The target was a DUF2384 domain-containing protein from Gammaproteobacteria.

Target sequence: MVHRLTDPFSSLQRLSQSVVQAGEMLGLYRAEVARLLGLQCEDVGALFEGRNLLVEGSDAWDRAEQFIRLYQALHERMEGDGVRMYHWLRAESGEFGSSPFLLMVDEGRLADVLAYLEQG

Starting minibinder sequence: MSLEELREELEKAKREKKFIELIEILGEAMEKEESQNIKIEIYNLAAEAAKAIASSGFSPEEKEKIKREFKKKFPDIGDAIALRIR

All structures and binding outcomes described here were computed rather than measured.

For Q36P+R84N, predicted binding to the target was far lower than for the starting design, which remained the baseline. Binder Q36, in helix 3, had only grazed target R30, while R84, in helix 5, had rested on target L102 and formed a salt bridge with D106. The variant could not be placed reliably on the target. Proline can disrupt a helix and asparagine cannot form a salt bridge, so either swap could have been responsible.

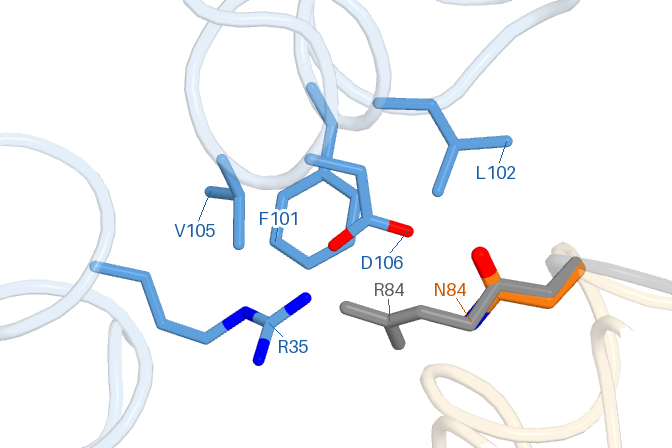
R84N overlaid on the earlier design's pose, with the old side chain in gray, the new one in orange and target residues, including R35, L102 and D106, in blue. The close-ups each come from a single predicted structure, whose polar contacts are dashed; the description keeps to bonds found in a majority of the models.

It seemed that A80K+R86H left predicted affinity far lower. Binder A80, in helix 5, had brushed target Y29, E32 and F101. The binder's terminal R86 had made a salt bridge with target E92 and a hydrogen bond to the backbone of G97. No dependable binding arrangement emerged. Lysine may have been too long or unsuitably charged, and the shorter, mostly neutral histidine may have missed the arginine's partners.

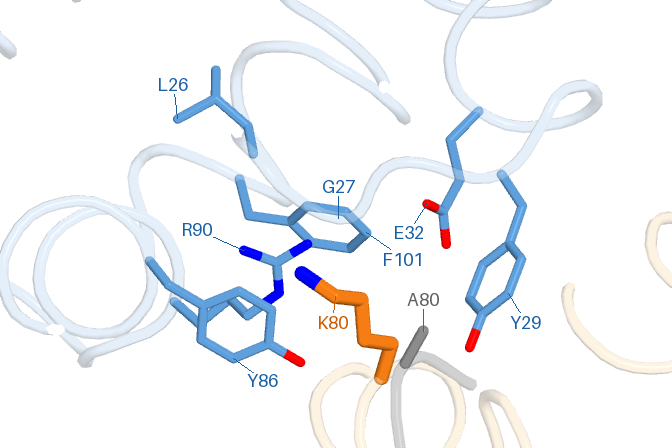
A80K overlaid on the earlier pose, near target Y29, E32, R90 and F101.

For the N37D+I40D variant, predicted affinity relative to the baseline rose. In binder helix 3, N37 had leaned on target C41 and E42, whereas D37 formed a salt bridge with target R30. Binder D40 kept the isoleucine's contacts with target R30, A31 and C41 and also paired with the charge of R30. Offering acidic partners to this arginine probably explained the gain, although neither swap was tested alone. Both were carried into the new baseline.

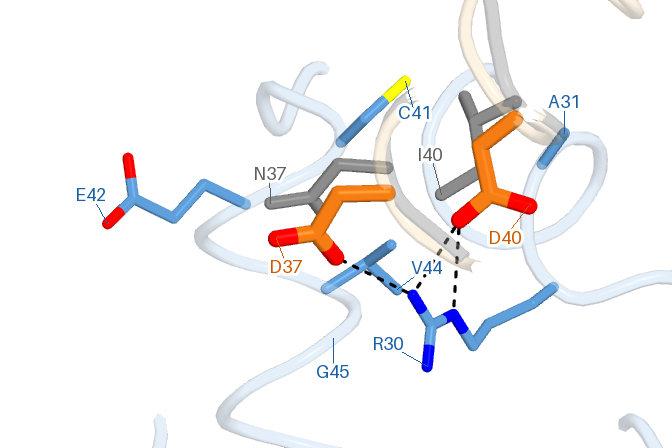
N37D and I40D beside target R30, A31, C41 and E42.

For E41R+A80L, modelled binding was much weaker. Binder E41, in helix 3, had lain against target C41, and A80 against target Y29. The variant's position on the target was too uncertain to show new contacts. The charge reversal might have put a repelling arginine near target R30, or the branched leucine might have crowded the alanine's site.

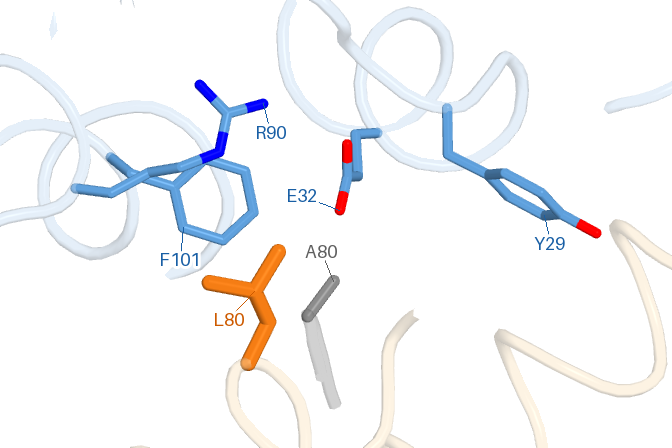
A80L with target Y29, E32, R90 and F101.

It appeared that E41Y+Y43F left expected affinity far lower, with no trustworthy fit to the target. Binder E41 had touched target C41, while Y43, on the same helix, had sat against target A31 and E32 and hydrogen-bonded to E32. Phenylalanine kept the ring but lacked the hydroxyl for that bond. That loss was a plausible cause, as was the added bulk at position 41.

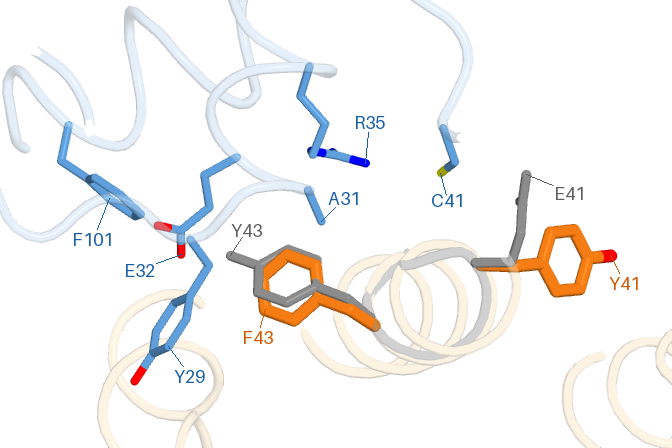
E41Y and Y43F overlaid on the earlier pose, near target A31, E32 and C41.

For the N44S+R86F variant, computed affinity fell steeply from the baseline. Binder N44, in helix 3, had hydrogen-bonded to target R35, and R86 had paired with target E92. The model gave no convincing complex. Serine may have been too short to reach R35, and phenylalanine offered no charge to E92, but their effects could not be separated.

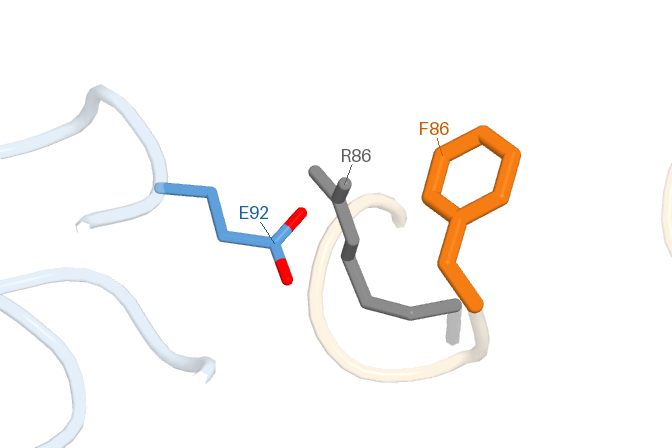
R86F overlaid on the earlier pose, with target E92.

For Q36E+D40R, predicted binding was far lower. Binder Q36 had rested against target R30, and D40 had formed a salt bridge with it while touching A31 and C41. Where the variant would sit was unclear. Arginine at position 40 probably turned attraction to R30 into repulsion, and any help from the new glutamate at 36 was evidently not enough.

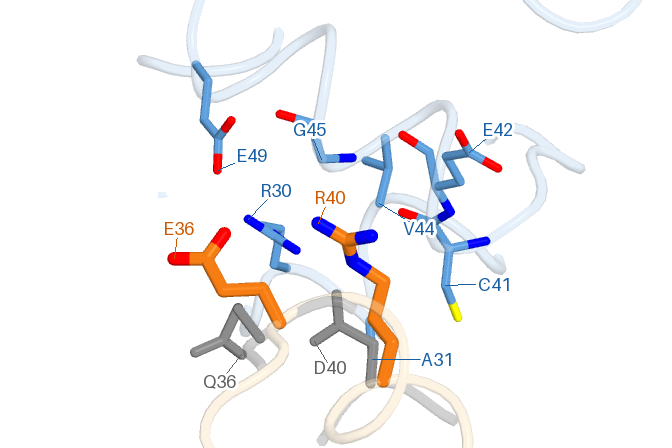
Q36E and D40R overlaid on the earlier pose, near target R30, A31 and C41.

It seemed that Y43H+R86H left modelled affinity much lower. The baseline had set binder Y43 against target A31 and E32, with a hydrogen bond to the latter, and paired R86 with target E92. No reliable placement was found with the histidines. Histidine can donate a hydrogen bond, but at position 43 it may have lacked the tyrosine's reach, and the swap at 86 could also have contributed.

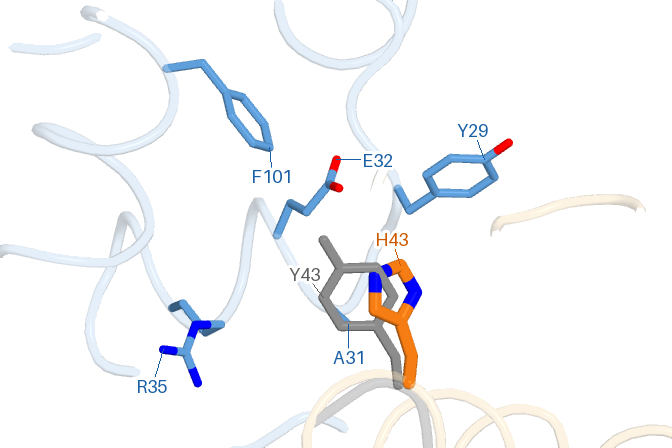
Y43H among target Y29, A31, E32 and R35.

For the Q36W+D40W variant, predicted affinity dropped far below the baseline. Both original binder residues had contacted target R30, with D40 also tucked against A31 and C41. The variant had no well-defined bound position. The tryptophans removed an acidic partner for R30 and may have been too large for helix 3 to settle against this patch.

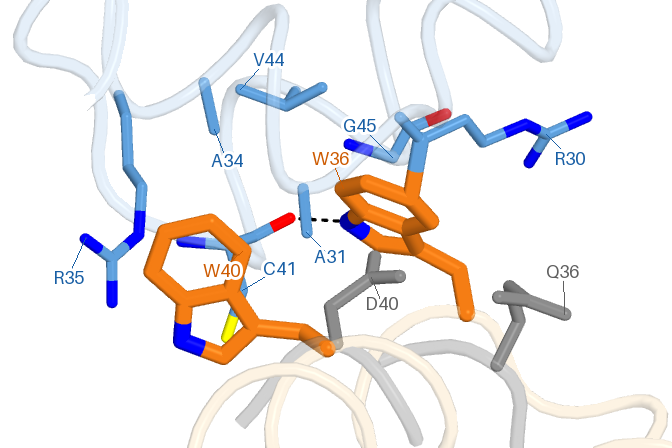
Q36W and D40W with target R30, A31, R35 and C41.

For D37E+D40K, expected binding was much weaker, and the complex could not be modelled with confidence. Each binder aspartate had formed a salt bridge with target R30. Glutamate preserved the charge at 37, although with a longer side chain, while lysine reversed it at 40. Together with the D40R variant, this suggested that a positive residue suited position 40 poorly, without isolating that effect.

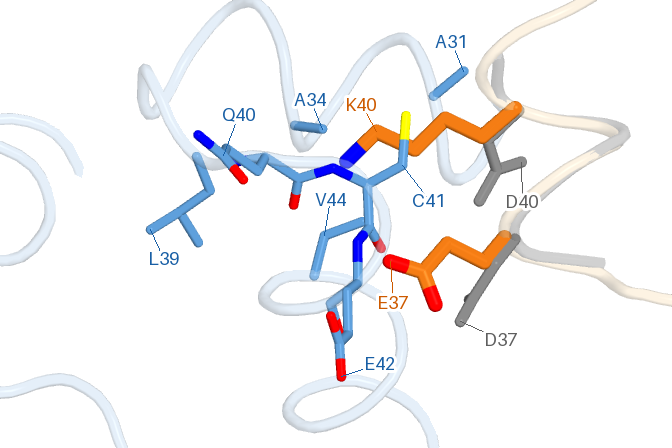
D37E and D40K overlaid on the earlier pose, near target A31, C41 and E42.

It appeared that E41N+R86V left predicted affinity lower. Binder N41 kept the contact with target C41 and added a hydrogen bond to E42, but V86 lost the salt bridge to target E92 and found no lasting partner. Elsewhere, binder D37 came to lie against target E42, and D40 stopped packing against target R30. The new hydrogen bond apparently did not make up for the other changes.

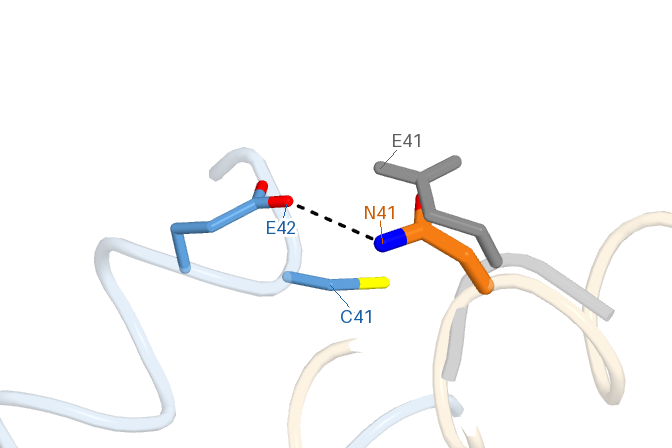
E41N beside target C41 and E42.

For the D76E+R84K variant, computed affinity relative to the baseline fell sharply. Binder D76, in a loop, had made a backbone hydrogen bond with target Y29. Binder R84 had contacted target L102 and paired with D106, despite the like charge of nearby R35. Both swaps conserved charge, yet no credible bound arrangement remained. Length or shape therefore seemed to matter, perhaps because lysine could not reproduce the broad, flat end of arginine.

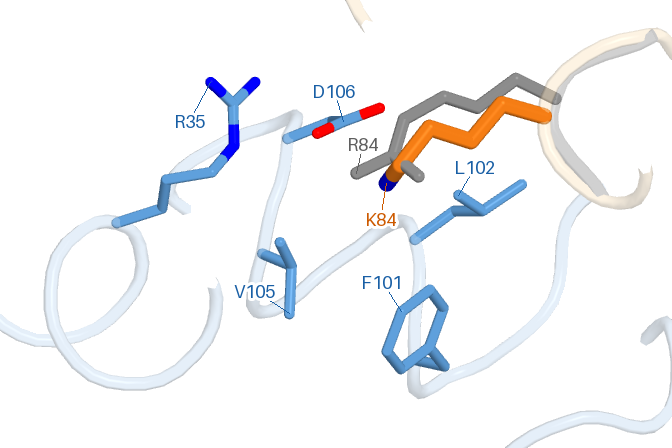
R84K overlaid on the earlier pose, near target R35, L102 and D106.

For I66L+A80D, predicted binding was far higher. Binder position 66, in helix 4, had no persistent target contact before or after. At position 80, alanine had leaned on target Y29, whereas aspartate lay against target E32 and F101 and formed a salt bridge with R90. Binder D76 also gained packing against target Y29. The salt bridge was the likeliest source of the gain, apparently outweighing the like charge of E32, although an effect of L66 within the binder could not be excluded. A preference for a short acid would also fit the earlier results with lysine and leucine at 80. Both swaps joined the baseline.

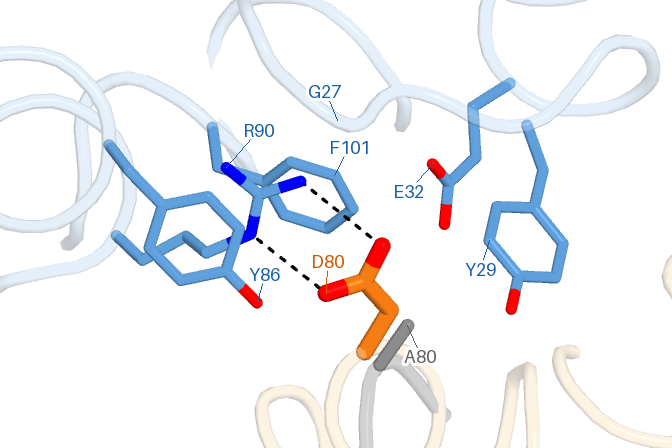
A80D among target Y29, E32, R90 and F101.

It seemed that D76M+R86S left modelled affinity about where it was, and the baseline was kept. Binder M76 gave up the aspartate's hydrogen bond and packing with target Y29. Binder R86, which in this baseline had bonded to the backbone of target G97 and touched S98, became a serine with no stable partner. Meanwhile, binder Q36 gained a hydrogen bond to target Y29, and Y43 settled against the same ring. Either the lost loop contacts were worth little, or these new ones compensated.

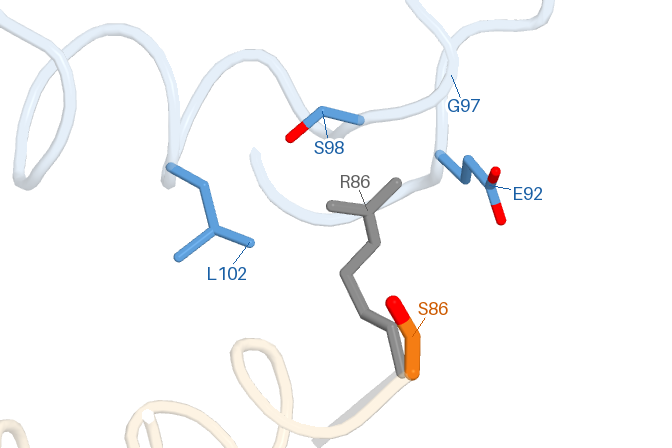
R86S with target E92, G97, S98 and L102.

For the E41Q+L83V variant, predicted affinity fell far below the baseline. Binder Q41 did not hold the glutamate's contact with target C41. In helix 5, L83 had nestled against target R90 and F101, whereas V83 touched L102 instead. The shorter valine, which also favors helices less, may have loosened the patch shared with binder D80, though the loss at 41 could have mattered too.

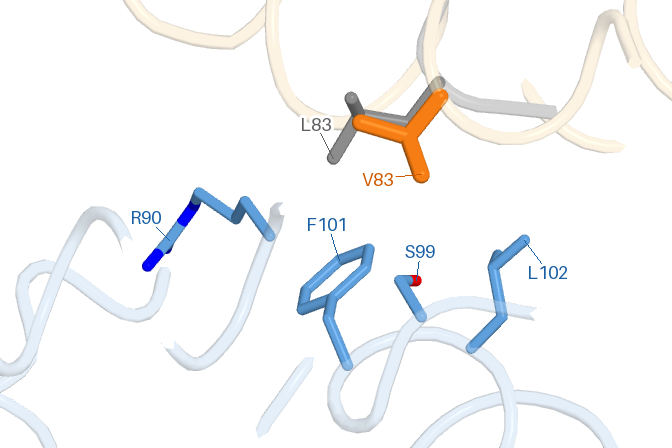
L83V near target R90, F101 and L102.

For Q36D+Y43Q, computed binding was much lower, and the variant found no secure placement. Binder Q36 had lain along target R30, and Y43 had covered target A31 and E32 while hydrogen-bonding to E32. Glutamine offered a polar group but no ring. Taken with the phenylalanine and histidine variants, this hinted that position 43 needed both ring and hydroxyl, although each had carried a second swap.

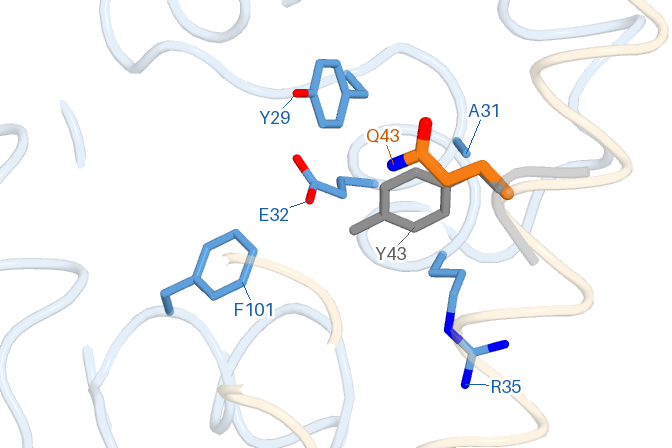
Y43Q with target Y29, A31, E32 and R35.

It appeared that R7K+F74L left predicted affinity higher, and both swaps were kept. Neither binder position 7, in helix 1, nor 74, in a loop, held a steady contact with the target before or after. Elsewhere, binder Q36 gained a hydrogen bond to target Y29, Y43 came against that ring, and D40 bonded to the backbone of target A31, while D76 lost its contacts with Y29. A small change in how the binder sat may have helped, but the contacts did not reveal how either swap would cause it.

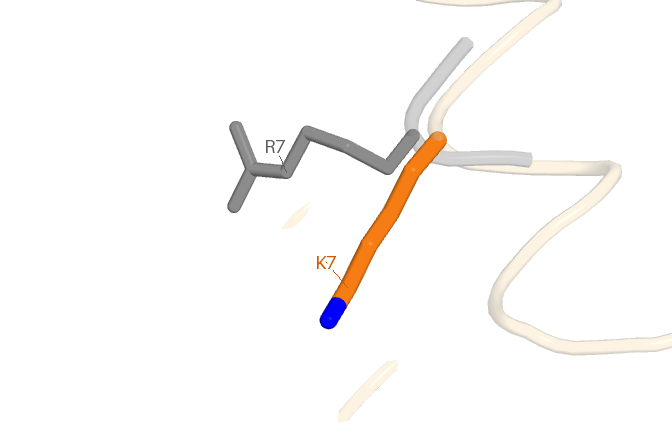
R7K, with no target residue close enough to be drawn.

The best design overall carried R7K+N37D+I40D+I66L+F74L+A80D. Its predicted binding was far better than that of the starting design, and its interface was modelled with confidence.

Final sequence: MSLEELKEELEKAKREKKFIELIEILGEAMEKEESQDIKDEIYNLAAEAAKAIASSGFSPEEKEKLKREFKKKLPDIGDDIALRIR

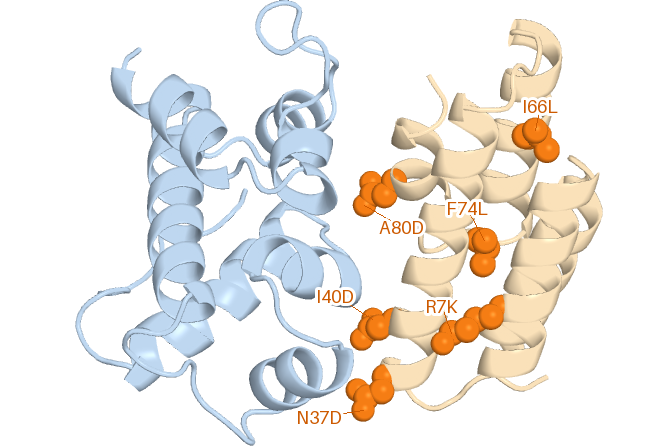
The whole final complex, with the target in pale blue, the binder in pale orange and side chains that differ from the start as orange spheres.

The predictions favored a binder that met the target's arginines with short acidic side chains: D37 and D40 in helix 3 facing target R30, and D80 in helix 5 facing target R90. Around these, helix 3 did best with a neutral polar Q36 at target Y29 and R30, an acidic E41 against target C41, and the amide of N44 bonded to target R35. Binder Y43 supplied a ring against target Y29, A31, E32 and R35, along with a hydroxyl for E32. Hydrophobic packing came from binder I77 on target Y29, a position never varied, and L83 on target R90 and F101, while binder R84 spanned target L102 and D106. Binder loop positions 76 and 86 seemed more forgiving, at least once D80 was present.

The predictions disfavored variants with positive or very bulky residues at binder position 40, lysine or leucine at 80, or valine at 83. They also disfavored every variant that replaced Q36, E41, Y43, N44 or R84, even with a similar residue. Because all the swaps came in pairs, these preferences for individual positions remained inferences.